Side-chain changes in a minibinder modelled against a DUF1579 domain-containing protein

The target, a DUF1579 domain-containing protein from the Telluria group: MAAVPQAGLAADAPAAAARLAPLAFLAGHCWRGDMPGGKASDTHCYEWVYGGHYLRDRHVVRAPGRPDYEGETLYFYDHGRQQIAYIYYENAGGIGRGLALGEGEGERLVFPEAEFVSASGGKLAYRATWQRIGDAAYEASNEIKRDGQWHSEFKMRLNKVAP

The starting design, a helical minibinder of 78 residues: SIDDEVLKALIEDVLYMLSGPGQLSFMMAYAAQLSGYTTDDDELKKMIREVKPDVSEEKLEEALSLVLKFIKIFKGPD

In silico complex, binder last:
Amino acid sequence: MAAVPQAGLAADAPAAAARLAPLAFLAGHCWRGDMPGGKASDTHCYEWVYGGHYLRDRHVVRAPGRPDYEGETLYFYDHGRQQIAYIYYENAGGIGRGLALGEGEGERLVFPEAEFVSASGGKLAYRATWQRIGDAAYEASNEIKRDGQWHSEFKMRLNKVAP
Amino acid sequence: SIDDEVLKALIEDVLYMLSGPGQLSFMMAYAAQLSGYTTDDDELKKMIREVKPDVSEEKLEEALSLVLKFIKIFKGPD
């Protein structure tokens, strides 16, 4: 399946994109998850940037009558750690960062424990797993830490949509 | 108020998560919009019951705990 947004020029992909191969199926596409009943949506659009050294996920959470919540993740190969890493930031000023562990064509991605820190200094420890569902969807499963224990499983299926 | 509408949306998402899979990004989105909101546990319990009148006491306490956690993320240090 095309990890390249525009064409079948996959043979010319940069070497950095090869190190991000487990994420490549996302590139050039938008992916949307919906709240049941259609009251809110979360749309993630992925694009290779900076010569293919970074994969950028821009996402918007929309609900009728409410301000958009916007965030961006940059995925990159951390050469010092020899692992895929990311930094996330969102329009209330918060920052999250961590690692992404995956192999092959991204059938499964594991995001070990990481910390989101809001602009006000509030903290949320989280971990996640993404499960690829063919070429048209993936499922993101998240847990948060409360009182030192992992609680609350969050799942959202994101379906490929037109940009 | 707009804050009340946003808080009810967060409550709805938390209650949905407790009966099935939740969606973290929606909860973060709503909680970010409540950064200046102050809350009273008793008032919050009333609002949870307004959203779901038949909620059990066990799920009420669980929902309260989660709503407070998400609001606290964006409220900042005491």
């Amino acid at each position: 399946m095309a990890a390249v947004p525009q064409a079948g020029l996959a043979a010319d992909a940069p070497a950095a994109a090869a190190r991000l191969a487990p994420l490549a199926f996302l590139a050039g596409h938008c992916w949307r998850g919906d709240m049941p009943g259609g009251k809110a949506s979360d749309t993630h659009c992925y694009e290779w940037v900076y010569g293919g050294h970074y994969l950028r996920d821009r996402h918007v959470v929309r609900a009728p009558g409410r301000p958009d919540y916007e965030g961006e993740t940059l995925y990159f190969y951390d050469h010092g750690r020899q692992q895929i890493a990311y930094i996330y930031y969102e329009n209330a000023g918060g920052i999250g960062r961590g690692l992404a562990l995956g192999e092959g064509e991204g059938e499964r991605l594991v995001f070990p424990e990481a910390e989101f820190v809001s602009a006000s200094g509030g903290k949320l420890a989280y971990r996640a797993t993404w499960q690829r569902i063919g070429d048209a969807a993936y499922e993101a499963s998240n847990e948060i830490k409360r009182d030192g224990q992992w609680h609350s499983e969050f799942k959202m299926r994101l379906n490929k949509v037109a940009p | 108020s707009i804050d009340d509408e946003v808080l009810k949306a967060l409550i709805e998402d938390v209650l949905y998560m407790l009966s099935g899979p939740g969606q973290l990004s929606f909860m973060m989105a709503y909680a970010a919009q409540l950064s200046g909101y102050t809350t009273d546990d008793d008032e919050l319990k009333k609002m949870i019951r307004e959203v779901k009148p038949d909620v059990s006491e066990e799920k009420l306490e669980e929902a309260l705990s989660l709503v407070l956690k998400f609001i606290k993320i964006f409220k900042g240090p005491d």

The site comprised target β-strands bearing V61, Y69, F116, L124, I144, F154 and M156, bordered by loops containing M35, K39, R66, S120 and R146. The binder met it with helices 1, 2 and 4 and the loop preceding helix 2. All structures and effects on binding were computed, and none was tested experimentally. Each candidate carried one binder change and was compared with the best design so far, initially the starting design.

The first candidate, M28→P in helix 2, was predicted to be severely damaging. Methionine had rested against target F116 and L124, whereas with proline the binder could not be placed reliably. Proline lacks the amide hydrogen that a helix needs, so it probably disturbed helix 2 as well as removing a long nonpolar side chain.

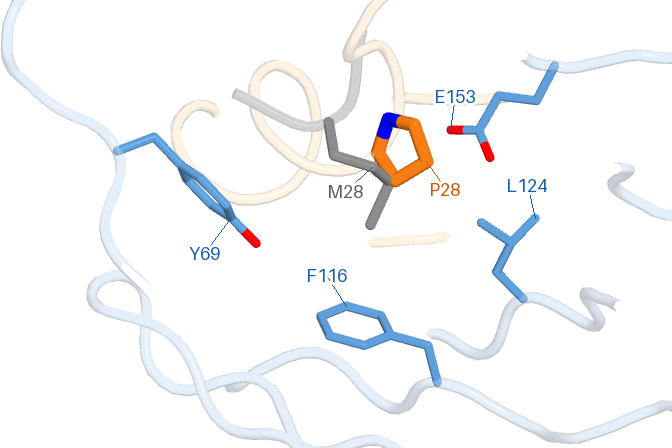
Binder M28→P near target Y69, F116, L124 and E153, with the old side chain in gray, the new one in orange and target residues in blue. Each close-up shows one of several predicted models, with close polar atoms joined by dashes; the text counts only contacts that most of the models share.

D13→V, in helix 1, was predicted to be harmless. Valine lay against target M35 just as aspartate had, suggesting that this contact did not require a charge. Binder Y16 also reached M35, while binder F70 lost target F154. With no net gain, the change was not kept.

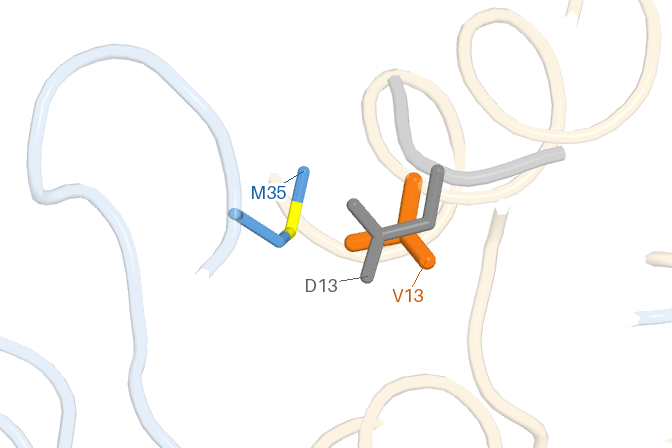
Binder D13→V beside target M35.

With M27→R in helix 2, predicted affinity was lower. Arginine still touched target F154, but it brought a charge to an aromatic surface that probably suited methionine better. Binder F70 also lost F154, and binder Q23 lost its hydrogen bond to the backbone of target D34.

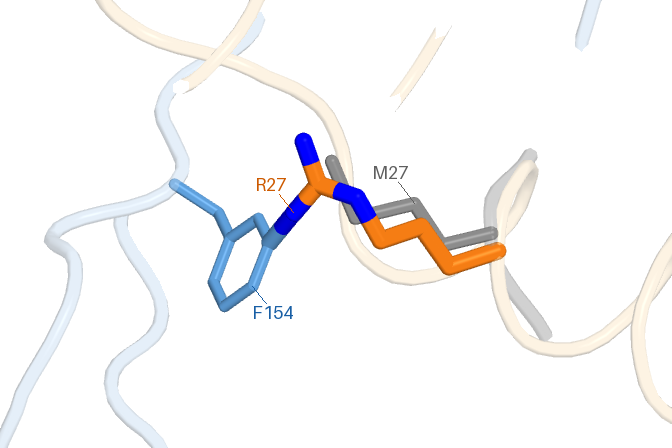
Binder M27→R beside target F154.

The charge reversal E5→K, early in helix 1, left predicted affinity about the same. A hydrogen bond involving backbone had linked glutamate to target R66, and lysine made no persistent contact with the target. That link appeared to be dispensable, and the change was not kept.

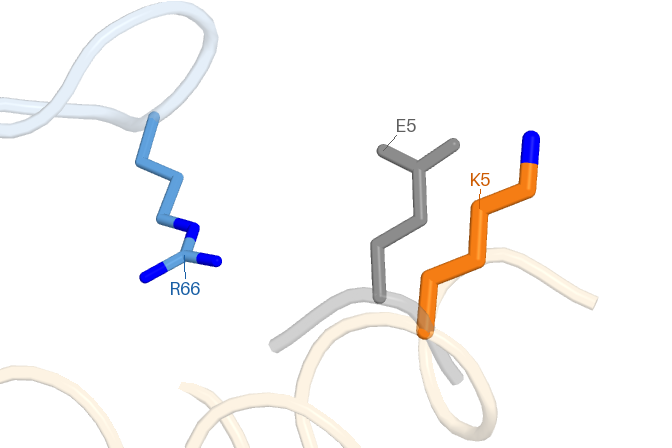
Binder E5→K near target R66.

K75→N, in helix 4, was predicted to be tolerated. Both side chains only grazed target S120, which may explain why the charge mattered little. Binder K69 lost its contacts with target I144 and R146 at no evident cost. The starting design remained the best design so far.

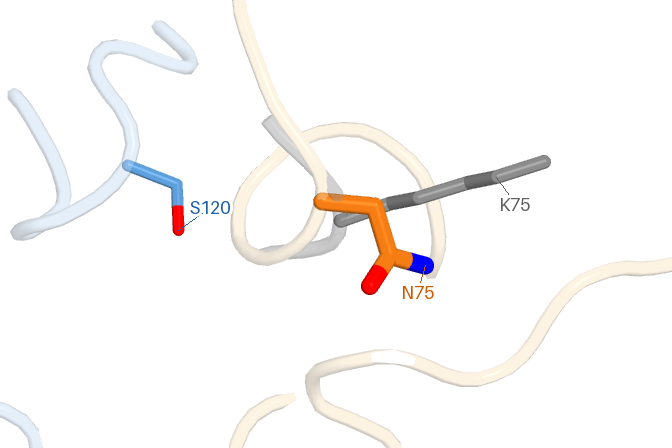
Binder K75→N near target S120.

The calculation favored Q23→N, in the loop before helix 2. The shorter amide kept the contact with target M156 but gave up glutamine's hydrogen bond to the backbone of target D34. Binder M28 gained target Y69, while binder D13 and M17 lost target M35 and S152, respectively. Asparagine may have let the start of helix 2 settle more favorably, although the contacts alone did not establish this. The change was carried forward in a new best design so far.

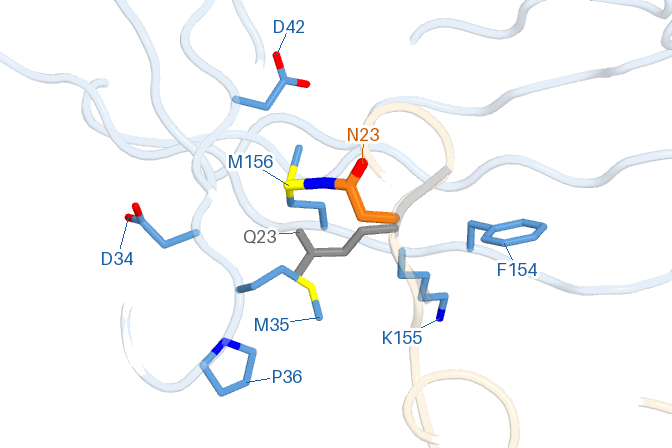
Binder Q23→N among target D34, M35, P36, D42, F154, K155 and M156.

On F74→L, in helix 4, the modelled interface deteriorated sharply. Phenylalanine had fitted against target A92, F116 and S118, and leucine reached none of them, retaining only the backbone hydrogen bond to target S120. A new backbone hydrogen bond between binder I73 and target G122 did not compensate. Nonpolar character alone seemed insufficient without the reach and flat face of the ring.

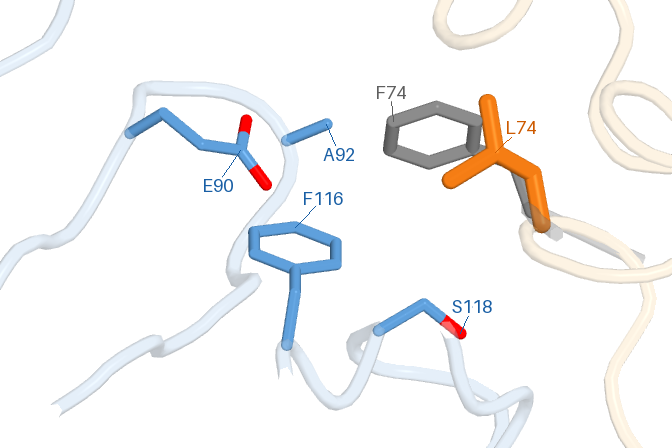
Binder F74→L among target E90, A92, F116 and S118.

A29→G, in helix 2, was predicted to be harmful. The alanine methyl group had sat against target V61 and Y69, whereas glycine only brushed Y69. Binder A32 also lost that tyrosine, and binder F26 lost target D34. Glycine probably both left a small gap and made the helix less stable.

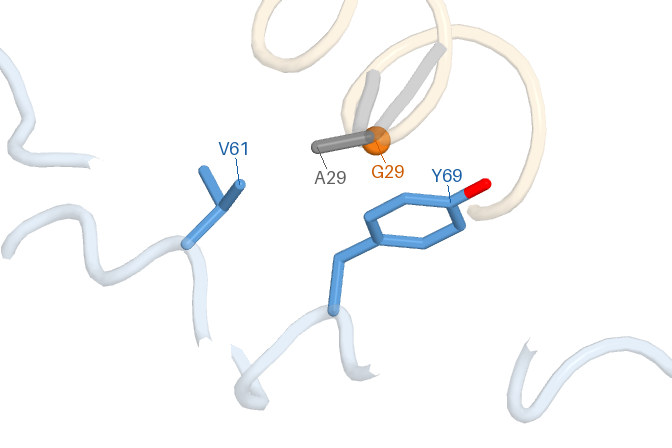
Binder A29→G beside target V61 and Y69.

The calculation disfavored L66→H in helix 4. Leucine had leaned against target R146, and histidine formed a hydrogen bond to it instead. Binder D13 gained a salt bridge with target K39, but binder V6 and F74 lost target R66 and S118, respectively. The new polar interactions apparently did not make up for the lost packing.

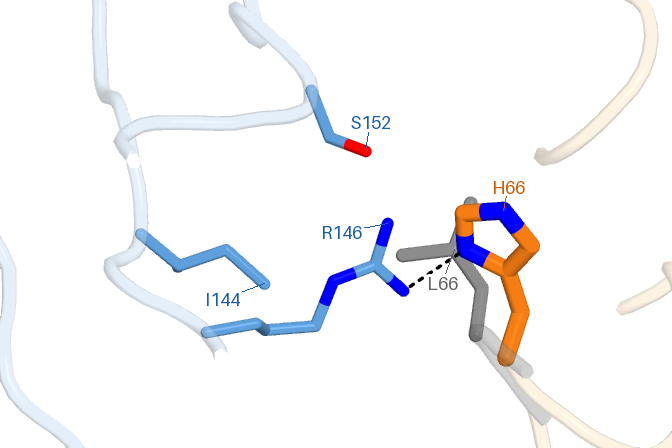
Binder L66→H near target I144, R146 and S152.

At the same position, L66→I was predicted to be neutral. Isoleucine preserved the contact with target R146, and nothing else shifted. Together with the histidine result, this suggested a preference for an aliphatic side chain, with its branching unimportant. Leucine was retained.

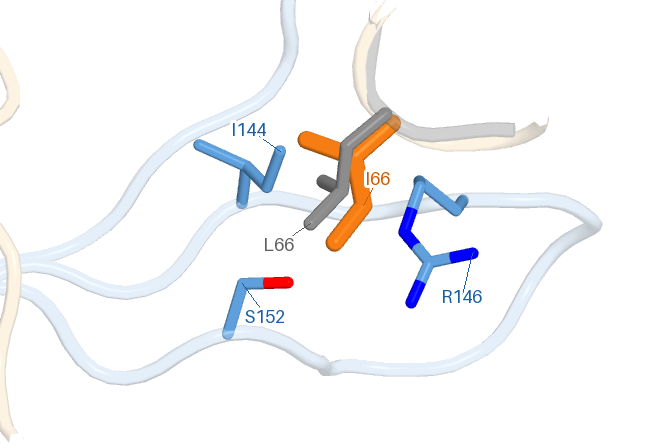
Binder L66→I near target I144, R146 and S152.

F74→E, in helix 4, lowered predicted affinity. Like leucine, glutamate kept the backbone hydrogen bond to target S120 but lost A92, F116 and S118, and it also placed a negative charge near target E90. Loss of the ring was the likely shared cause. The contacts did not explain why the predicted penalty was milder than with leucine.

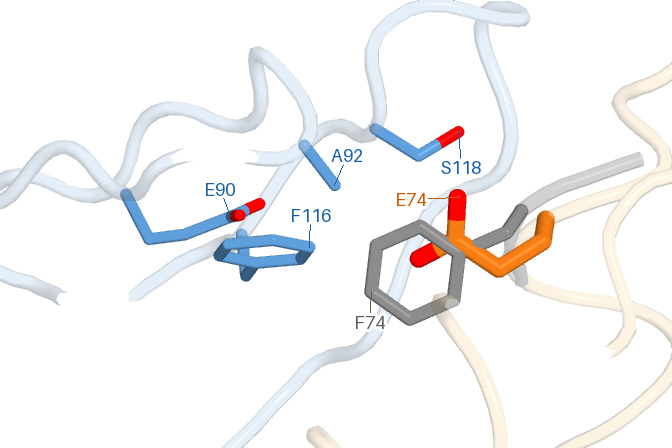
Binder F74→E among target E90, A92, F116 and S118.

For F70→V, also in helix 4, the modelled interface was about as good as before. Phenylalanine had touched target I144 and F154, while the smaller valine had no lasting target contact. A new salt bridge between binder D13 and target K39 may have offset the loss, or this ring may simply have contributed little. The change was not kept.

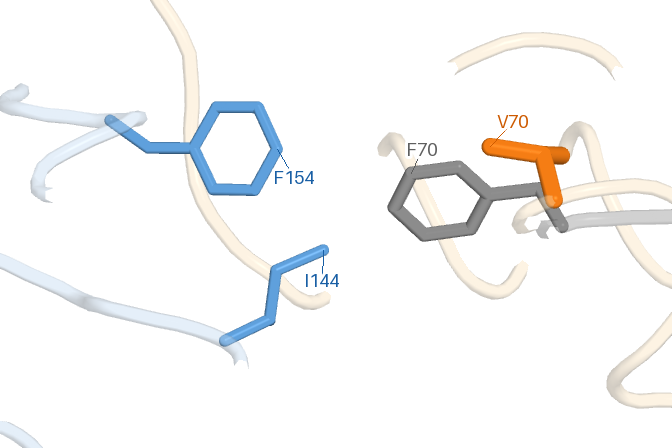
Binder F70→V near target I144 and F154.

K72→R, in helix 4, made little difference to predicted affinity. Either residue offered a positive charge and at most skimmed target G122, consistent with a peripheral position. Small rearrangements elsewhere, including binder Y30 replacing binder V6 against target R66, brought no net benefit, and lysine stayed.

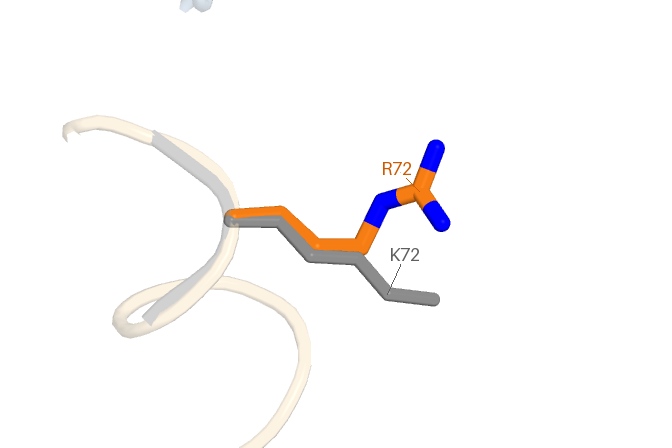
Binder K72→R, with no target residue close enough to be drawn.

P21→E, in the loop before helix 2, was predicted to be strongly advantageous. Proline had rested against target K155, yet glutamate made only glancing contact with F154 and K155. The gains lay elsewhere: binder M17 reached target I144, binder L24 reached target L124, and binder L66 reached target H151. Meanwhile, L24 lost target N142 and binder F26 lost target D34. Releasing proline's backbone constraint may have let the helices seat better. Attraction to K155 was also possible, but no salt bridge was seen. This candidate, carrying both Q23→N and P21→E, became the best design so far.

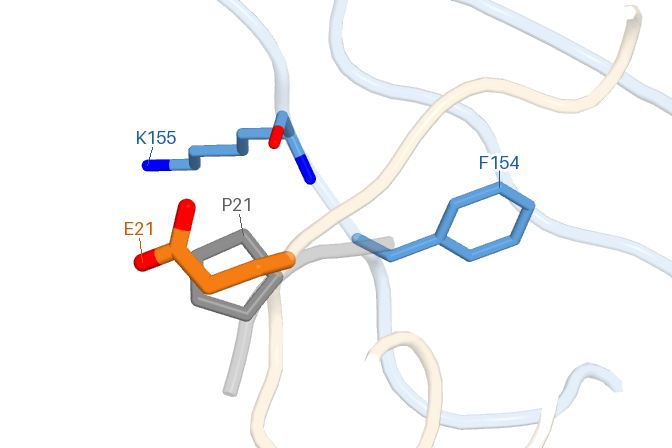
Binder P21→E near target F154 and K155.

Predicted affinity fell with Y16→N in helix 1. Tyrosine had spanned target M35 and P36, whereas asparagine reached only M35. Aromatic rings stack well against proline, and losing that pairing probably outweighed a new salt bridge between binder E62 and target R146 and the restored contact of binder F26 with target D34.

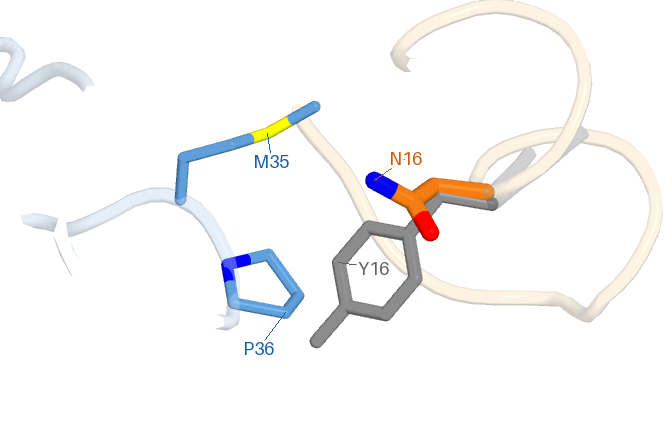
Binder Y16→N beside target M35 and P36.

F74→P, in helix 4, was heavily disfavored by the calculation. Again the backbone hydrogen bond to target S120 survived while the contacts with A92, F116 and S118 disappeared. Binder M28 also lost target L124, binder L66 exchanged target H151 for I144, and binder K69 lost its hydrogen bond to the backbone of target K145. Proline may have distorted the helix in addition to removing the ring.

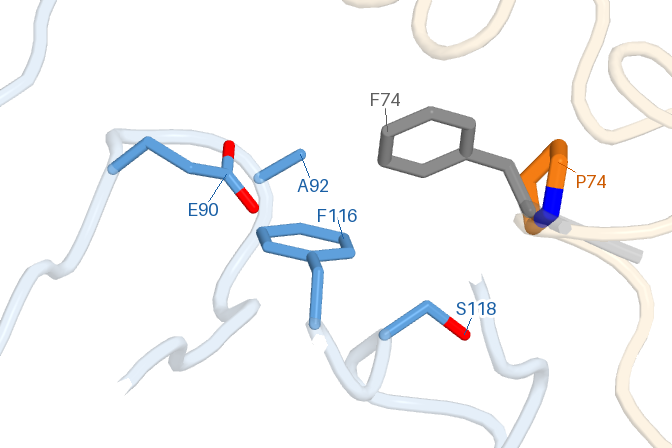
Binder F74→P among target E90, A92, F116 and S118.

K69→Y, in helix 4 of the binder, was predicted to be tolerated. Lysine had touched target I144 and hydrogen-bonded to the backbone of target K145. Tyrosine gave up that bond but spread across target L124, I144 and R146. The broader packing seemed to balance the lost bond, and the change was not kept.

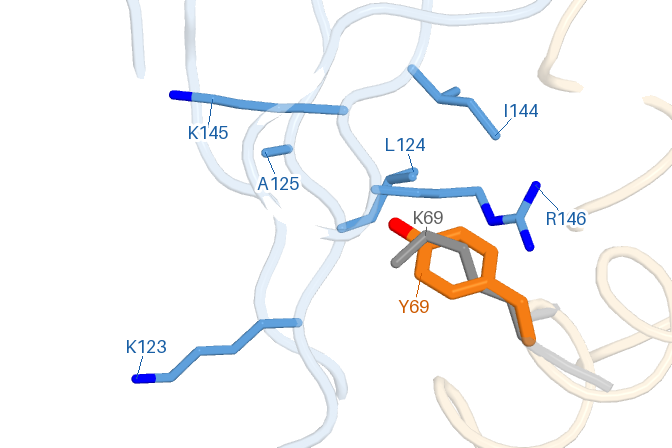
Binder K69→Y near target K123, L124, A125, I144, K145 and R146.

The best design overall combined Q23→N and P21→E. Its interface was modelled with confidence, and its predicted affinity was much higher than that of the starting design.

The final sequence: SIDDEVLKALIEDVLYMLSGEGNLSFMMAYAAQLSGYTTDDDELKKMIREVKPDVSEEKLEEALSLVLKFIKIFKGPD

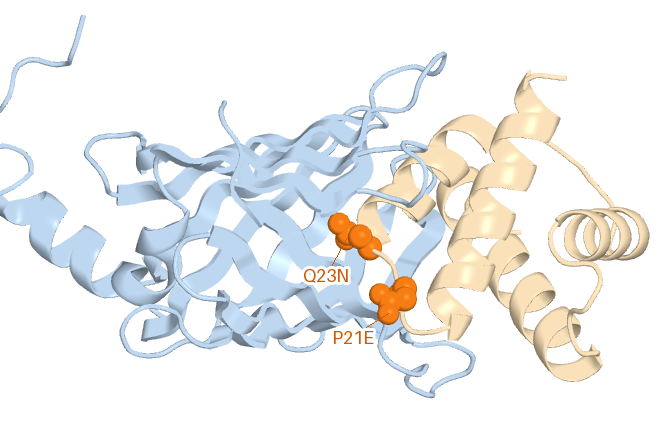
The final complex, with the target in pale blue, the binder in pale orange and the side chains that differ from the start as orange spheres.

Taken together, the predictions favored a binder that covered the target's strands with nonpolar side chains from an intact helix 2: M27 against target F154, M28 against target Y69, F116 and L124, and the small A29 against target V61 and Y69. Binder L24, F26 and I73 also had extensive contacts but were never varied. On the flanks, the calculation favored aromatic rings at binder position 74, against target A92, F116 and S118, and at binder position 16, across target M35 and P36. Leucine or isoleucine suited binder position 66, near target R146 and H151.

The predicted gains came from the loop before helix 2, with glutamate at 21 and asparagine at 23. In the final model, binder G20 and G22 formed backbone hydrogen bonds with target K155, while binder N23 and S25 hydrogen-bonded to target D42. Binder positions 5, 13, 69, 70, 72 and 75 each tolerated the one alternative tried. The predictions argued against proline at binder positions 28 and 74, glycine at 29, arginine at 27, histidine at 66, and giving up the ring at 16 or 74, whether for a polar side chain or, at 74, a smaller nonpolar one.